# Nanobody mutations against a helix-turn-helix regulator

A loop proline, flanked by glutamine, isoleucine and a nearby valine, marked the site on the target, a helix-turn-helix transcriptional regulator from Micrococcaceae. All structures and outcomes here were computed from models of the interface, and none was measured.

Target sequence: MRLKNRDLLRAMVIVQEDVDTARKTGRPIPASKTPQRALADRAGVTGGFINHLTSGRRKSCEPRTAERISEALQIPLDVLFDSDETHGRSKKVSPKK

Starting nanobody: QVQLVESGGGLVQAGGSLRLSCAASGSTFSIYFMGWYRQAPGKERELVAAINTRTGAIYYADSVKGRFTISRDNAKNTVYLQMNSLKPEDTAVYYCAAETTGRTGGYWGQGTQVTVSS

Folding the sequences together gives this model.
């Protein structure tokens, strides 16, 4: 499955920019964001794999991994990942079913 | 089953503000994710802001960061989009969407028009 909204993933997972911002401003990292290691453990992948997804070095993953990431972050699978992936063409989606 | 009703759209001058509301009714206990999408004529629909209603994690698209604020009512059934410093490029139909646990797909409102004149 292809990651279709990297910025959404980065909003839910602690990334280096969050750590840098916290250091510069003295504010804590939002408690609502998930550490990359915790996500990796719950998804059954390495922390490096998660880092590659958040950085854009990796653009896809196995369907089961996508499901586990979506479930762990409580983000809808079809909001975060595109099911048609290597062949598909993402199209505008009707506001209705 | 969930029904979503958007309100608060309209015509506004650039630099102005609008507040959109999305009231959810029905089986709302299973909602875990709510978002605002927008679609301008001839463009693909984009996710503008979202909130995970269980964790509180919030997303904004880069184009609206610092100008738009998503929030949720204490009753947990209404989500707001406060839109400040509006620009003509914010002109679109804005849709509220909600996701529920289980296998059912997402729910969508009918959309509300936002028009920002220069």
């Amino acid at each position: 499955m292809r990651l279709k909204n990297r910025d959404l993933l980065r909003a839910m997972v602690i990334v280096q920019e969050d750590v840098d911002t916290a250091r510069k401003t003295g504010r804590p990292i939002p408690a609502s964001k998930t550490p990359q290691r915790a996500l990796a453990d719950r998804a059954g992948v390495t922390g490096g794999f998660i880092n590659h997804l958040t950085s854009g070095r990796r653009k896809s993953c196995e369907p089961r991994t996508a499901e586990r990431i979506s479930e762990a972050l409580q983000i809808p699978l079809d909001v975060l990942f595109d099911s048609d992936e290597t062949h598909g063409r993402s199209k505008k989606v009707s506001p209705k079913k | 089953q969930v029904q979503l009703v958007e309100s608060g759209g309209g015509l506004v001058q650039a630099g102005g503000s609008l507040r959109l509301s999305c009231a959810a009714s029905g089986s709302t206990f299973s909602i875990y994710f709510m978002g605002w999408y927008r679609q301008a004529p001839g463009k693909e629909r984009e996710l503008v802001a979202a909130i995970n209603t269980r964790t509180g994690a919030i997303y904004y698209a880069d184009s609206v960061k610092g100008r738009f604020t998503i929030s949720r009512d204490n009753a947990k059934n209404t989500v707001y989009l406060q839109m400040n410093s509006l620009k003509p490029e914010d002109t679109a139909v804005y849709y509220c969407a909600a996701e529920t646990t289980g296998r059912t797909g997402g729910y969508w409102g009918q959309g509300t028009q936002v028009t920002v004149s220069s």

Numbering runs sequentially along each chain, with no antibody scheme. In the starting design, which served as the first baseline, the binder's Tyr32 and Phe33 (CDR1) and Glu99 (CDR3) gathered around target Pro76. CDR2 reached from target Leu73 and Gln74 to Ser32 and the helix bearing Asp7, Leu8, Ala11 and Met12. All mutations were made in the binder.

## 1. Thr55 to Asn

Thr55 only grazed target Ser32. With Asn in its place, the mutant was predicted to bind worse. It could not be placed reliably on the target, so no contacts explained the loss.

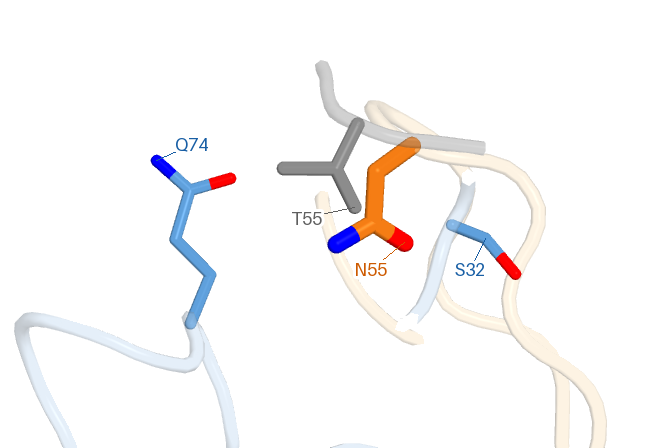
Thr55 to Asn, with the old side chain in gray, the new one in orange, and target Ser32 and Gln74 in blue. Only one of the repeated predictions is pictured each time, with dashes for its possible hydrogen bonds; the text goes by what most predictions agree on, which may be fewer bonds.

## 2. Phe33 to Trp and Ile58 to Lys

Phe33 rested against target Pro76 and Val79, while Ile58 brushed target Ala11. The double mutant was predicted to bind worse, and its position was uncertain. The larger indole may have crowded the proline, but its effect could not be separated from that of the added charge.

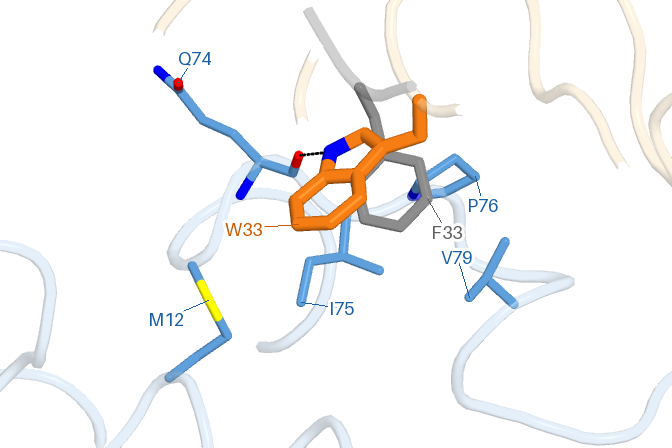
Phe33 to Trp near target Met12, Ile75, Pro76 and Val79.

## 3. Phe33 to Leu and Ala57 to Leu

Leucines replaced Phe33, on target Pro76 and Val79, and Ala57, against target Met12 and Ser32. Predicted binding was worse than the baseline's, and no dependable pose emerged. Either the lost ring or the added bulk could have been responsible.

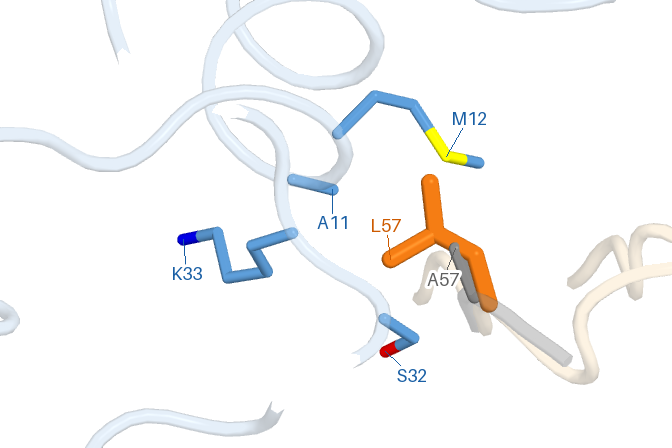
Ala57 to Leu, overlaid on the baseline pose, with target Ala11, Met12, Ser32 and Lys33.

## 4. Asn52 to Gln

Asn52 hydrogen-bonded to the backbone of target Leu73 and Gln74. Lengthening it to Gln gave a mutant predicted to bind far better, which became the baseline.

Gln52 kept the backbone bond to Leu73, hydrogen-bonded to Gln74, and lay against target Met12, Gln74 and Ile75. The extra methylene probably let the amide reach its partners while filling more space against the nonpolar side chains.

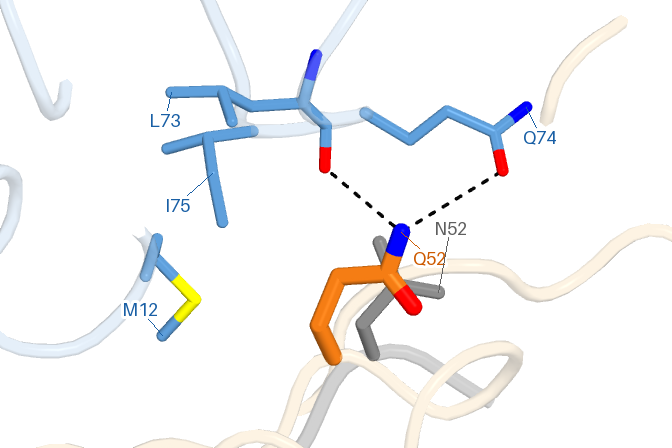
Asn52 to Gln among target Met12, Leu73, Gln74 and Ile75.

## 5. Tyr32 to Val

Tyr32 lay along target Gln74, Ile75 and Pro76. The Val mutant was predicted to bind worse. Val32 reached only Gln74, while binder Gln52 lost contact with target Ile75 and binder Tyr59 with target Asn5. A short, branched side chain apparently could not span the loop as the ring had.

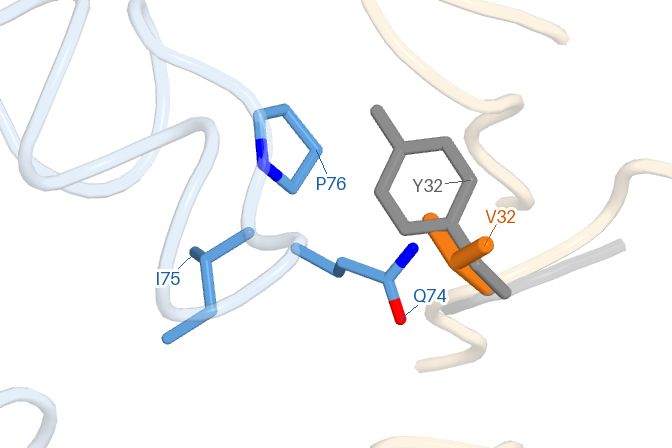
Tyr32 to Val beside target Gln74, Ile75 and Pro76.

## 6. Ala57 to Leu

Ala57, which touched target Met12 and Ser32, was now mutated alone. The result was worse predicted binding. Leu57 kept those neighbors and added target Lys33, but the nanobody shifted, and its Phe33 and Gln52 both came away from target Ile75. The extra bulk seemed to gain a peripheral contact at the expense of central ones.

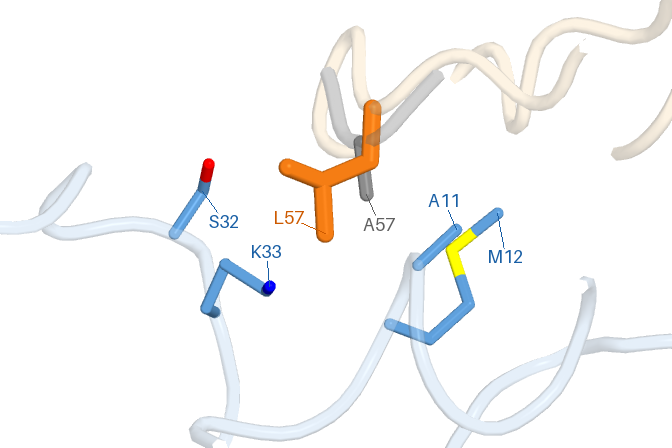
Ala57 to Leu near target Ala11, Met12, Ser32 and Lys33.

## 7. Arg54 to Pro

Arg54 leaned on target Gln74 and hydrogen-bonded to it. With Pro there, the nanobody was predicted to bind far worse and had no trustworthy placement. Proline cannot donate a hydrogen bond and restricts the backbone, so it may also have distorted the loop carrying binder Gln52.

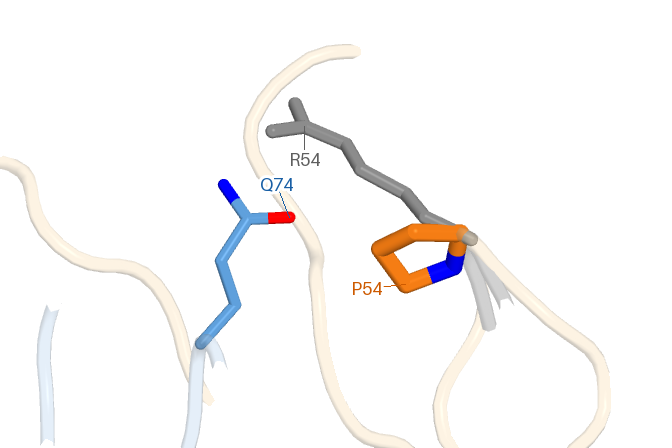
Arg54 to Pro, overlaid on the baseline pose, with target Gln74.

## 8. Thr55 to Tyr

In this baseline, Thr55 sat against target Ser32. Tyr made predicted binding far worse. The pose was too uncertain to show why, though a rigid ring may have been hard to accommodate in this turn.

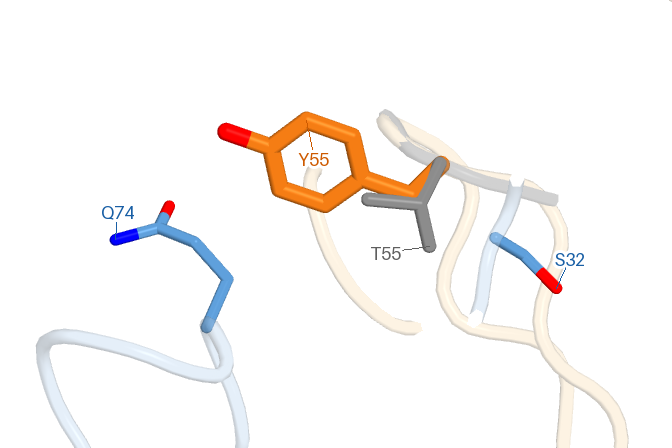
Thr55 to Tyr with target Ser32 and Gln74.

## 9. Glu99 to Ala

Glu99 touched target Pro76, with its negative charge close to that of target Asp78. The Ala mutant was predicted to bind better and became the baseline, carrying Gln52 with it.

Ala99 scarcely reached Pro76. Binder Gln52 also lost its hydrogen bond to target Gln74, and binder Arg54 no longer leaned on that residue. Relief of the charge repulsion probably outweighed these losses.

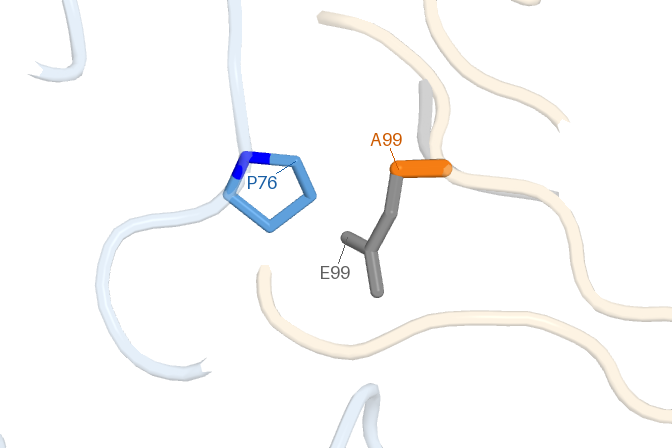
Glu99 to Ala beside target Pro76.

## 10. Tyr32 to Phe and Thr55 to Val

Tyr32 covered target Gln74, Ile75 and Pro76, and Thr55 met target Ser32. Together the mutations, each eliminating a hydroxyl, were predicted to make binding worse.

Both new residues kept the same neighbors, and binder Ala99 settled against Pro76, so the contacts did not explain the decline. Either hydroxyl might have mattered.

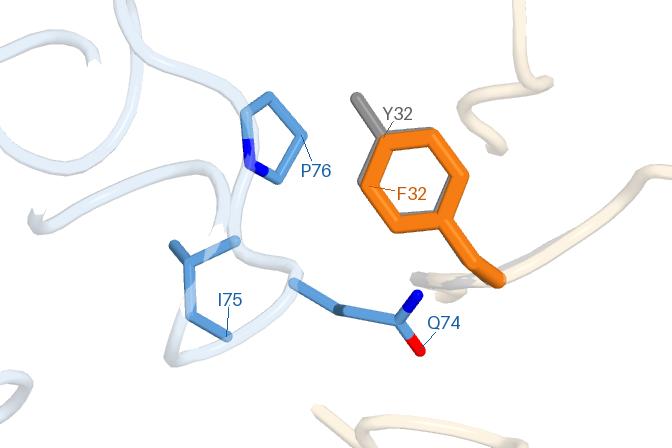
Tyr32 to Phe along target Gln74, Ile75 and Pro76.

## 11. Tyr32 to Trp and Phe33 to Leu

Both original rings touched target Ile75 and Pro76, with Tyr32 also reaching target Gln74 and Phe33 target Val79. This mutant was predicted to bind far worse, and its arrangement on the target was unresolved. Enlarging one ring while removing the other may have spoiled the fit around the proline, though neither mutation was tested alone.

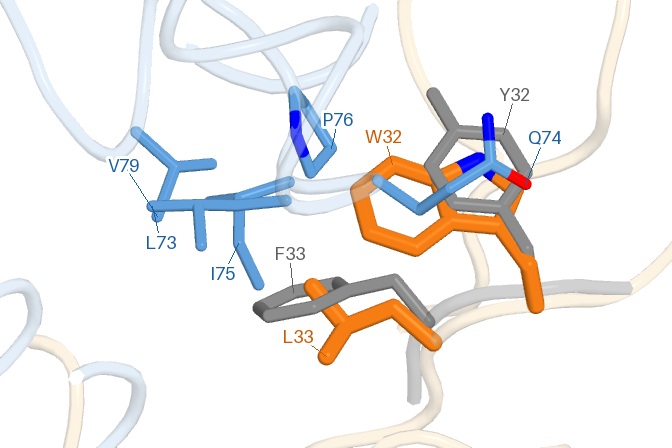
Tyr32 to Trp and Phe33 to Leu, overlaid on the baseline pose, with target Leu73 through Pro76 and Val79.

## 12. Tyr59 to Phe

Tyr59 lay across target Asn5, Asp7, Leu8 and Ala11 and hydrogen-bonded to Asn5. The Phe mutant was predicted to bind about as well as the baseline, which kept Tyr.

Phe59 lost the hydrogen bond but held the same neighbors, and binder Ala99 gained contact with target Pro76. The ring therefore seemed to matter more than its hydroxyl.

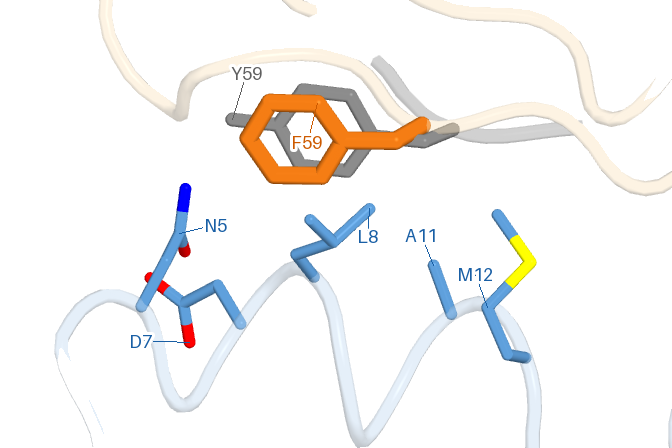
Tyr59 to Phe with target Asn5, Asp7, Leu8, Ala11 and Met12.

## 13. Tyr32 to Arg

A long, charged side chain replaced the ring lying on target Gln74, Ile75 and Pro76. Binding was predicted to be worse.

Arg32 touched only Gln74, and the pose moved. Binder Gln52 traded its packing against Gln74 for a hydrogen bond, while binder Ala99 closed on Pro76. Length alone was apparently no substitute for a broad aromatic face.

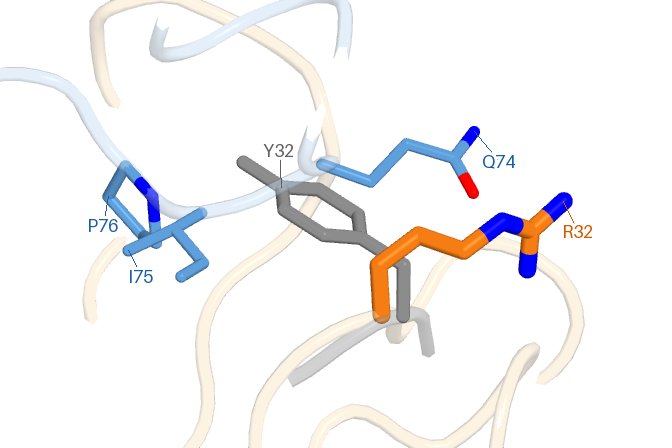
Tyr32 to Arg near target Gln74, Ile75 and Pro76.

## 14. Tyr32 to Asn

Tyr32, still spanning target Gln74 through Pro76, was exchanged for a small amide. The mutant was predicted to bind far worse.

Asn32 touched Gln74 and hydrogen-bonded to its backbone, but missed Ile75 and Pro76. The binder shifted: its Ala99 met Pro76, but its Gln52 stopped packing against Gln74, its Thr55 left target Ser32, and its Tyr59 lost the bond to target Asn5. The new hydrogen bond probably could not repay such widespread loosening.

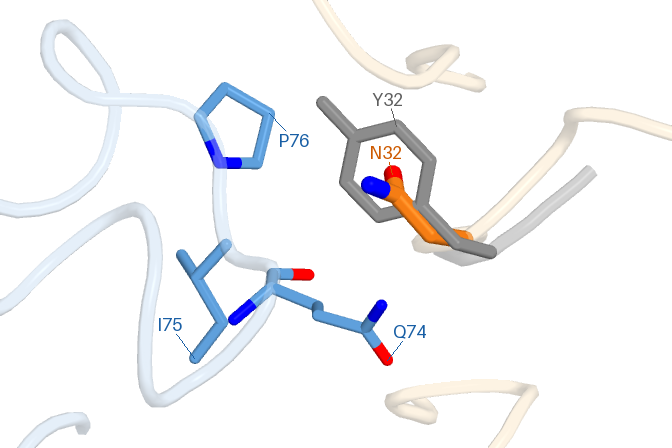
Tyr32 to Asn with target Gln74, Ile75 and Pro76.

## 15. Thr55 to Arg and Ala99 to Trp

Thr55 rested on target Ser32, and Ala99 made only glancing contact with target Pro76. Predicted to bind better, the double mutant became the baseline.

Arg55 stayed against Ser32. Trp99 covered target Pro76 and Val79 and hydrogen-bonded to target Asp78, although binder Gln52 and Tyr59 lost their packing against target Ile75 and Asn5, respectively. An indole plausibly suited this spot, offering a nonpolar face and an NH donor for the carboxylate. Neither mutation was isolated, however, so the gain belonged to the pair.

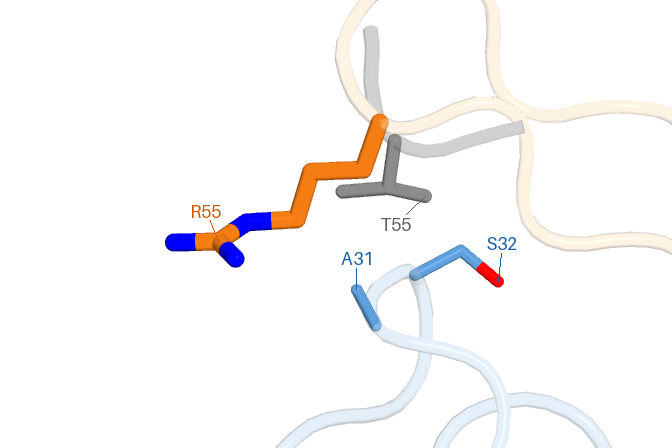
Thr55 to Arg beside target Ala31 and Ser32.

## 16. Tyr32 to Leu

Tyr32 now touched target Gln74 and Pro76. Substituting Leu gave worse predicted binding. Leu32 kept only Gln74, suggesting that a nonpolar side chain also needed the shape to reach the proline.

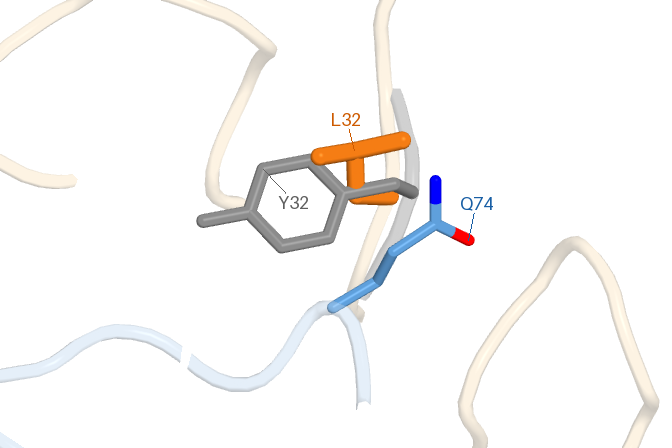
Tyr32 to Leu with target Gln74, the baseline binder overlaid on the mutant's pose.

## The final design and what the target favored

The best design was mutant 15, carrying Asn52 to Gln, Thr55 to Arg and Glu99 to Trp relative to the start. It was predicted to bind far better than the starting nanobody, and its interface was modelled with confidence.

Final nanobody: QVQLVESGGGLVQAGGSLRLSCAASGSTFSIYFMGWYRQAPGKERELVAAIQTRRGAIYYADSVKGRFTISRDNAKNTVYLQMNSLKPEDTAVYYCAAWTTGRTGGYWGQGTQVTVSS

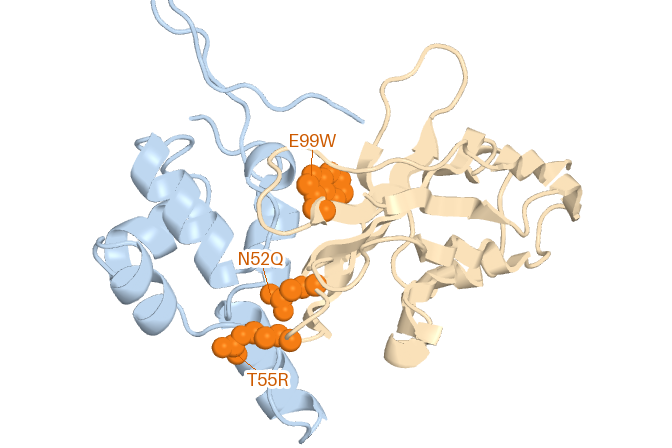
The final complex, with the target in pale blue, the binder in pale orange, and side chains that differ from the start as orange spheres.

The predictions favored aromatic side chains around target Pro76, supplied by binder Tyr32, Phe33 and Trp99. No tested replacement matched Tyr32, and Phe33, which finally touched target Leu8, Ile75, Pro76 and Val79, was changed only alongside other mutations. In CDR2, they favored Gln52 bonding to the backbone of target Leu73, a small Ala57 against target Met12, and a ring at position 59, either Tyr or Phe, along the target helix.

They disfavored a negative charge at binder position 99 beside target Asp78, nonaromatic residues at 32, Leu at 57, Pro at 54, and Asn or Tyr at 55, where Arg was accepted together with Trp99. Binder Asp62 remained close to target Asp7, a possible repulsion that went untested.